# An antibody Fv against a cadherin domain of human Protocadherin-11 X-linked

The antibody covered a face of the Protocadherin-11 X-linked cadherin domain built from strands and their adjoining loops, where lysines and a glutamate lay among valines and isoleucines. Every structure and binding effect described here was computed, and none was measured.

Target sequence: PATVINISIPENSAINSKYTLPAAVDPDVGINGVQNYELIKSQNIFGLDVIETPEGDKMPQLIVQKELDREEKDTYVMKVKVEDGGFPQRSSTAILQVSVTDTNDNHPVF

Starting Fv: VH: QVQLVQSGAEVKKPGASVKVSCKASGYSLDDDDVNWMRQAPGQGLEWMGWIDLEFGVNKYADKFQGRVTFTLDTSISTAYMELSRLRSDDTAVYYCARSADDTDDVGEYWGQGTLVTVSS VL: DVVMTQSPLSLPVTLGQPASISCRSSQSLSSNLGNNYLHWYLQKPGQSPQLLIYKGSERISGVPDRFSGSGSGTDFTLKISRVEAEDVGVYYCMQDYSIEDTFGQGTKLEIK

Predicted starting complex, target first:
């Protein structure tokens, strides 16, 4: 079944900032069955890093690769492909929707 | 067996709109995207965009943004592509395509094509 | 966005001889896992395109083994080891790694 992942990222995010994505769950074996995450359709705006917890779980992180400007584009739609370690290997695709948010991080100057 | 059957050829004047249908029939397809392409006479293939059948999320190629609309009527298993404000350089054969199970989102099944001619 | 450049654009070949078609992309088509999102289609005269090779090298069921794909990153090649009459048509490479899919210009294969 298709999954839609929604995440908000501030427009002032630095290049190489990382944002943890929800981990996929293999219905048969839970999170431990997930082996690979693959980002496609990102247009080089975002990248993907996969980290491993001490328990061996794979956790995906979205990486900001280019400056974001909410006035130019406030929404990105891309895909995350997830593969398990089974034989045969099974995969699924989630739609990732990124909302670029306005920052209220104003520093008052006196 | 999977078949994608498109609506028949159309002749339009500049400034008009055209709506091409793409009906799926046969054994089950993936719930993957419907892709739309076109091919001007004697020219190569050009991607126009896709629509996800399950969620209705779509992406239009930037070139067509603002002129093209993809819709879906699930009750009759039919996808539609509508192109507005037609110009003579929109004359082309328009194709729909869908994936098979073993090719992920890659278009393996293509409709027969719909010739749209735009002339004054 | 991603520009796909094929060479040659016209390919006359003698029956039984090999053929080779090159496809170059303006950006890498390899994912973070090393998968190549480059595919090859053949459009025979008067027909819709048909998928031959997906992910750079994987033949679609029913495609003869005289067809092979190779390459990675930005450089990809389709080879036909022995051209047959039914191989006539226009060959396209296509990428679906970027947000907008793009095709090469096409390579017209003809029997000379």

Antibody residues carry H: or L: for the heavy or light chain and are numbered sequentially along each, while target residues have no prefix. Each variant was built on and compared with the reference, the best design up to that point.

## CDR-L1 and the heavy-chain acids

With L:Ser31 to Arg and L:Leu33 to Val, predicted affinity fell sharply. In CDR-L1, the serine had hydrogen-bonded to Glu38, and the leucine had rested against Asn36 and Glu38. Arginine can pair with glutamate but may have been too long here, while valine has less reach than leucine. The variant could not be placed reliably on the target, so both explanations are inferences.

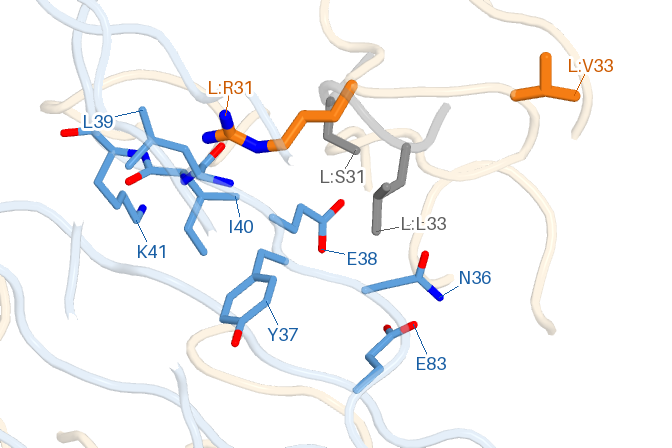
L:Ser31 to Arg and L:Leu33 to Val laid onto the reference pose near Asn36 and Glu38, with old side chains gray, new ones orange and target residues blue. Here and below, any dashes link polar atoms that lie close in one sampled model; the discussion ignores those that don't recur across predictions.

H:Asp104 to Tyr with L:Asn32 to His ranked about level with the reference and was not kept. CDR-H3 lost a salt bridge to Lys81, and the histidine lay against Glu38 where asparagine had hydrogen-bonded to the backbone of Tyr37 and Leu39. A new salt bridge from H:Asp105 to Lys41 and a hydrogen bond from L:Asn35 to Glu83 may have compensated.

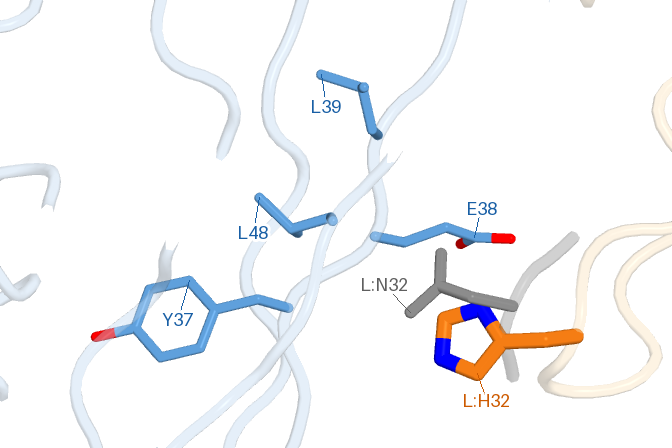
L:Asn32 to His beside Tyr37, Glu38 and Leu39.

H:Glu54 to Asp and L:Asn35 to Pro made the modelled interaction much weaker. The CDR-H2 glutamate had only grazed Ala2, whereas the asparagine had hydrogen-bonded to Glu38. Proline cannot donate that bond and restricts the backbone, making it the likelier cause, although no dependable complex emerged to show this.

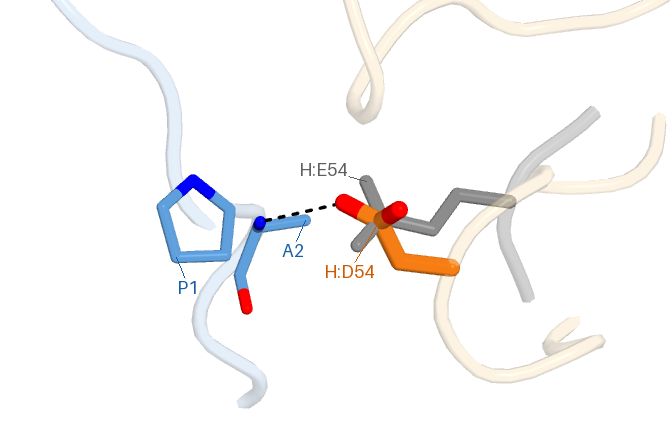
H:Glu54 to Asp near Pro1 and Ala2.

Pairing H:Asp105 to Tyr with L:Asn32 to Leu was expected to reduce affinity greatly. The binding geometry became uncertain, but tyrosine lacks the charge that had paired with Lys79, and a leucine side chain cannot hydrogen-bond to the backbone of Tyr37 and Leu39.

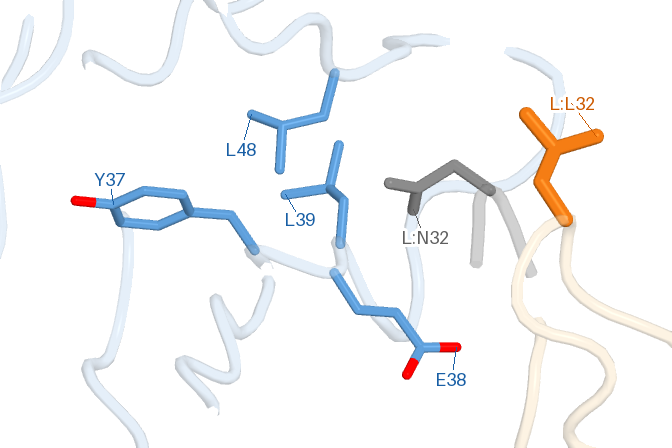
L:Asn32 to Leu with Tyr37, Leu39 and Leu48.

L:Asn32 to Tyr with L:Asp96 to Gln ranked far lower. The CDR-L3 aspartate had made a backbone hydrogen bond with Lys41, which another residue might preserve. Fitting a large ring where asparagine had met the target backbone seemed harder, though there was no trustworthy pose to confirm it.

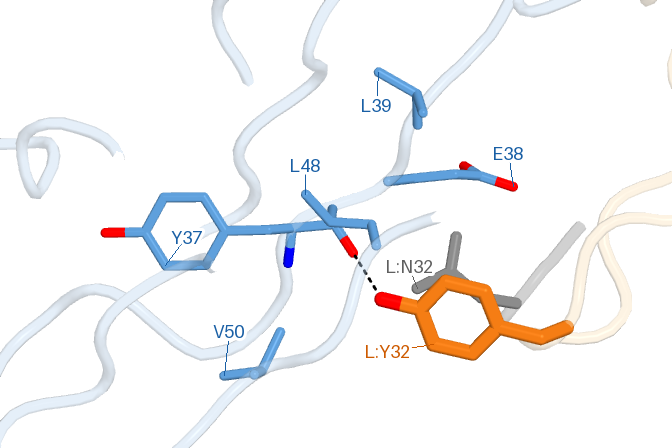
L:Asn32 to Tyr near Tyr37, Leu39, Leu48 and Val50.

The variant carrying L:Leu33 to Glu and L:Asn35 to Tyr was inferior by the score. Both original residues had touched Glu38. The new contacts could not be established, but placing a negative charge beside that glutamate while removing an amide partner was plausibly unfavorable.

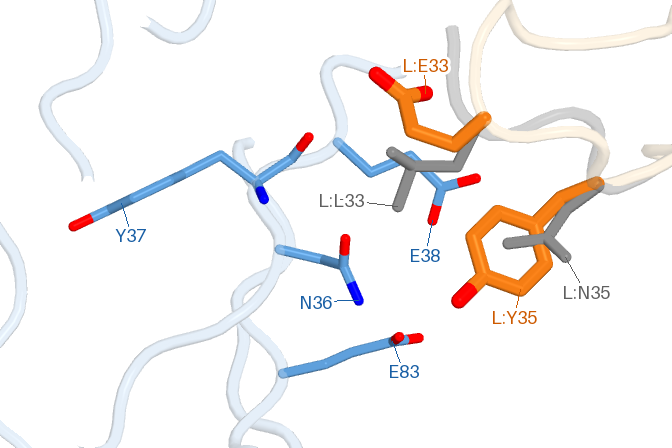
L:Leu33 to Glu and L:Asn35 to Tyr laid onto the reference pose by Asn36, Glu38 and Glu83.

## The target's N-terminus and the surface under CDR-L3

H:Phe55 to Tyr and L:Tyr37 to Val left predicted affinity essentially unchanged, so the starting design remained the reference. The new CDR-H2 tyrosine hydrogen-bonded to the backbone of Ala2 and added Thr3 to the existing packing on Ala2 and Val4. The valine gave up the contacts of L:Tyr37 with Glu38 and Ile40, while L:Lys55 formed a salt bridge to Glu38. Gains and losses apparently balanced.

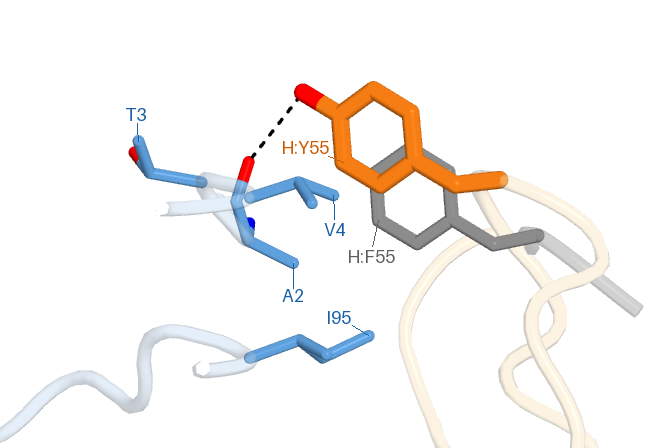
H:Phe55 to Tyr alongside Ala2, Thr3 and Val4.

With L:Asp96 to Thr and L:Ile99 to Trp, the modelled interaction got stronger, and this variant became the reference. Threonine kept the backbone hydrogen bond with Lys41. Isoleucine had touched only Gln43, but the broad indole also reached Lys73, Thr75, Tyr76 and Val77. Elsewhere, H:Phe55 gained contact with Ile95. Wider packing was a plausible reason for the gain, although neither mutation was tested alone.

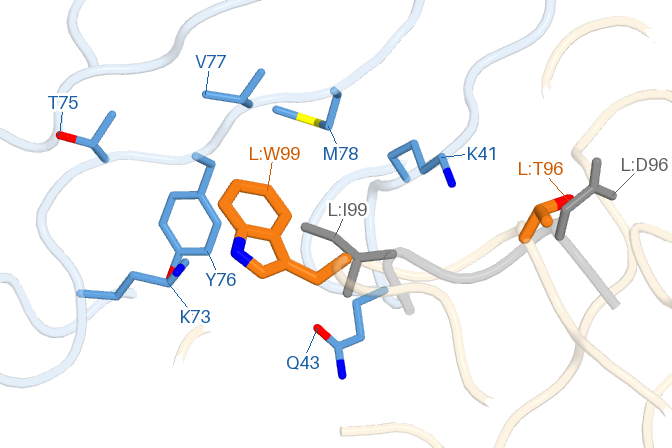
L:Ile99 to Trp and L:Asp96 to Thr with Lys41, Gln43, Lys73, Tyr76 and Val77.

## The light chain around Glu38 and Gln43

Predicted affinity dropped steeply after L:Leu33 to Trp and L:Thr96 to Arg. No reliable pose was found. Tryptophan may have crowded the leucine's place on Asn36 and Glu38, and arginine would have brought positive charge to a position that had bonded with Lys41.

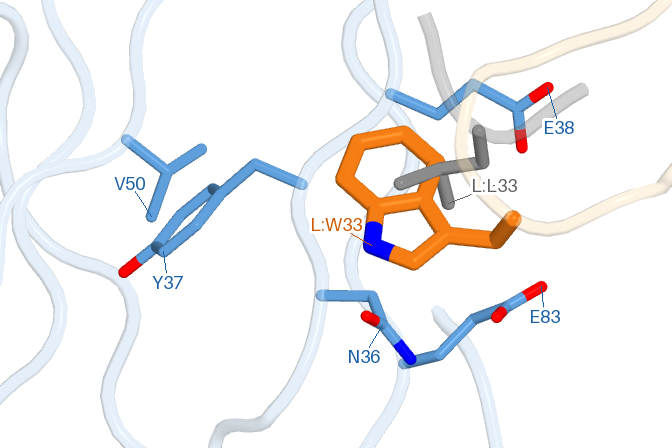
L:Leu33 to Trp near Asn36, Tyr37 and Glu38.

L:Tyr37 to Asn with L:Trp99 to Ile ranked about the same, and the reference was retained. Asparagine did not maintain the contacts with Glu38 and Ile40, isoleucine covered only Gln43 and Val77, and L:Tyr97 lost its backbone bond to Lys41. These losses did not explain the level result, which cautioned against crediting the earlier gain to tryptophan alone.

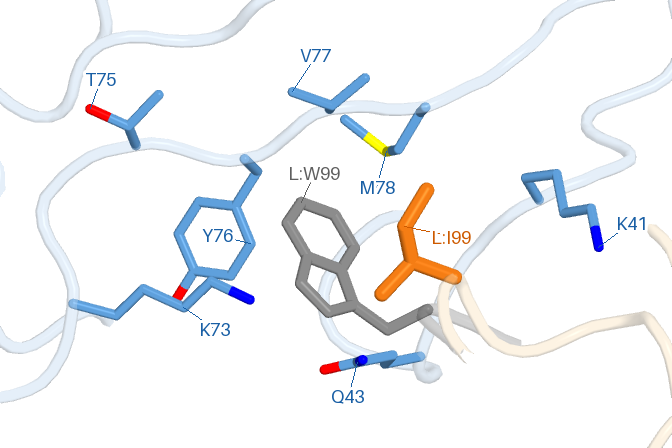
L:Trp99 to Ile with Gln43, Lys73, Tyr76 and Val77.

Combining L:Ser31 to Arg with L:Asn32 to Leu weakened the modelled interaction severely. The small polar side chains that had bonded to Glu38 and the flanking backbone were both gone, and the complex was poorly defined. Each mutation had already appeared in a much weaker predicted binder, but never by itself.

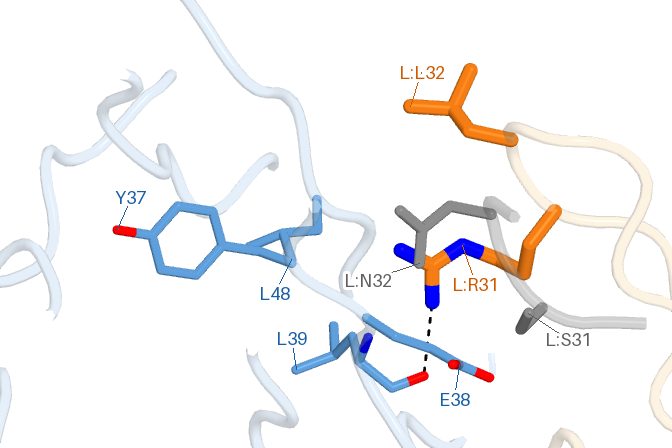
L:Asn32 to Leu and L:Ser31 to Arg beside Tyr37, Glu38 and Leu39.

H:Asp104 to Thr with L:Leu33 to Phe was far inferior by the score. Threonine could not keep the salt bridge to Lys81, but an earlier variant had lost that bridge without a net cost. Suspicion therefore fell on the rigid ring beside Asn36 and Glu38, with no credible pose to settle the matter.

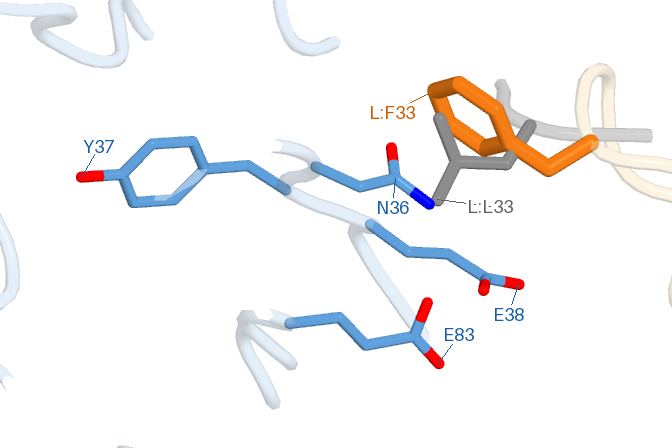
L:Leu33 to Phe near Asn36, Glu38 and Glu83.

L:Ser28 to Lys and L:Leu33 to Asn were expected to reduce affinity. The serine had only brushed Asn44, and lysine found no lasting partner. Asparagine scarcely reached Asn36 and Glu38, while L:Thr96 lost its bond to Lys41 and H:Asp105 its packing on Lys79. Since asparagine is close to leucine in size, the result suggested that nonpolar character also mattered here.

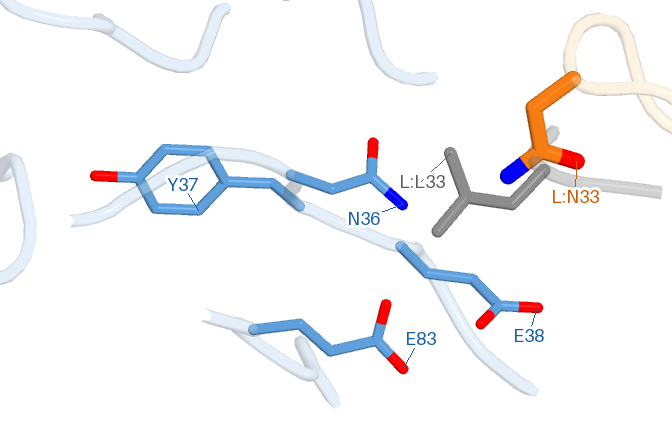
L:Leu33 to Asn beside Asn36 and Glu38.

## The Val4 and Ile95 patch and the Lys41 loop

H:Phe55 to Val with H:Asp105 to Ile made little difference to predicted affinity and was not carried forward. Valine lay against Ala2 and Val4, where phenylalanine had touched Ala2 and Ile95, so a ring seemed dispensable. Isoleucine lost the salt bridge to Lys79, perhaps tolerably because H:Asp33 could also pair with that lysine.

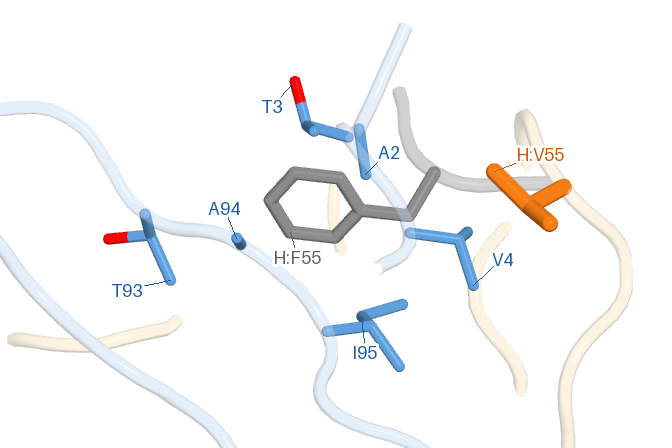
H:Phe55 to Val with Ala2, Val4 and Ile95.

With H:Val57 to Ile and L:Tyr97 to Leu, predicted affinity rose greatly, giving a new reference. The CDR-H2 valine had hardly reached Ile95 and Gln97, whereas isoleucine, one carbon larger, settled against nonpolar Val4, Val77 and Ile95. In CDR-L3, leucine kept the packing on Ile40, added Gln43, and extended backbone-to-backbone hydrogen bonding from Lys41 to Ser42 and Gln43. The smaller side chain may have let the two backbones align more closely, although L:Ser98 and L:Trp99 lost contact with Gln43. Either mutation, or both, could have supplied the gain.

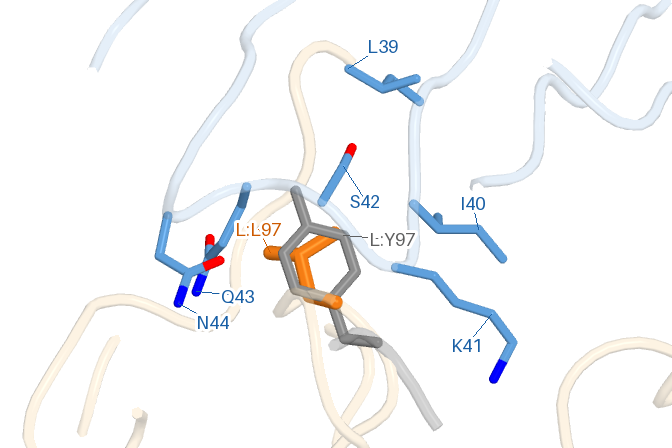
L:Tyr97 to Leu along Ile40, Lys41, Ser42 and Gln43.

H:Asp52 to Leu with H:Asp105 to Ala ranked much lower. Leucine kept the contact with Ile95 and added Ala2, but alanine made no stable contact. In this reference, H:Asp105 had packed against Ile40, made a backbone hydrogen bond with Lys41 and paired with Lys81, a broader role that may explain why replacing it had been tolerated only earlier. L:Leu97 also lost its hold on Gln43, and L:Asn35 its packing on Glu38.

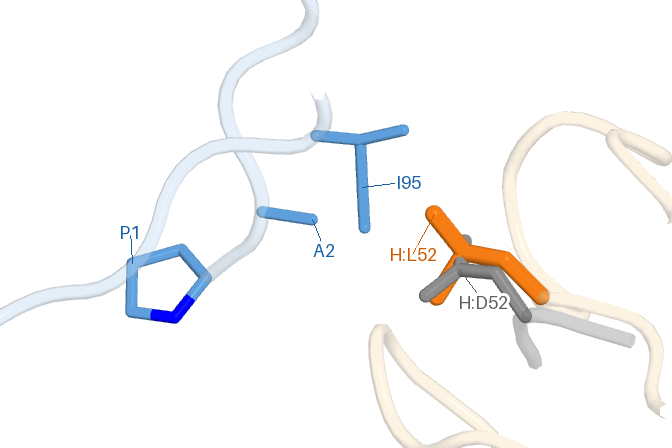
H:Asp52 to Leu near Pro1, Ala2 and Ile95.

## The whole interface

The best design carried H:Val57 to Ile, L:Asp96 to Thr, L:Tyr97 to Leu and L:Ile99 to Trp. It ranked far higher than the start, and its interface was predicted with confidence.

Final Fv: VH: QVQLVQSGAEVKKPGASVKVSCKASGYSLDDDDVNWMRQAPGQGLEWMGWIDLEFGINKYADKFQGRVTFTLDTSISTAYMELSRLRSDDTAVYYCARSADDTDDVGEYWGQGTLVTVSS VL: DVVMTQSPLSLPVTLGQPASISCRSSQSLSSNLGNNYLHWYLQKPGQSPQLLIYKGSERISGVPDRFSGSGSGTDFTLKISRVEAEDVGVYYCMQTLSWEDTFGQGTKLEIK

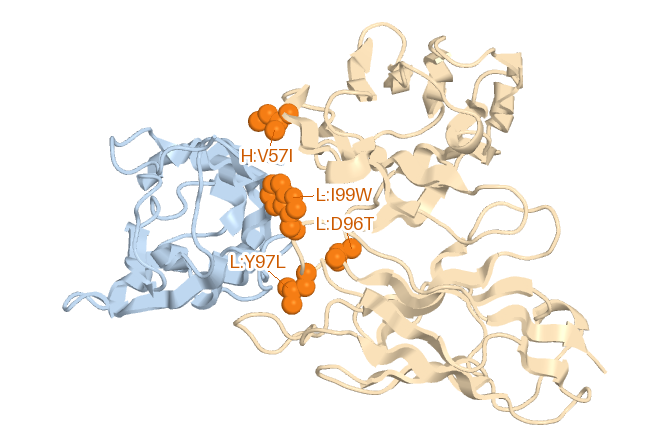
The final complex, with the target pale blue, the antibody pale orange and the mutated side chains as orange spheres.

The predictions favored nonpolar side chains fitted to the target's surface: H:Ile57 on Val4, Val77 and Ile95, L:Leu97 on Ile40 with its backbone bonded to the Lys41 loop, and, less certainly, L:Trp99 near Tyr76 and Val77. The preferred design also met the target's lysines with acids, setting H:Asp33 against Lys79, H:Asp104 and H:Asp105 against Lys81, H:Asp62 against Lys73 and L:Asp101 against Lys41.

Around Glu38, the predictions favored keeping small hydrogen-bonding side chains at L:Ser31, L:Asn32 and L:Asn35, and the aliphatic L:Leu33. Apart from the variant with L:Asn32 to His, every variant that altered these positions ranked lower. Although the mutations always came in pairs, that pattern argued against bulky rings, added charges or proline in this stretch, and against making L:Leu33 smaller or polar.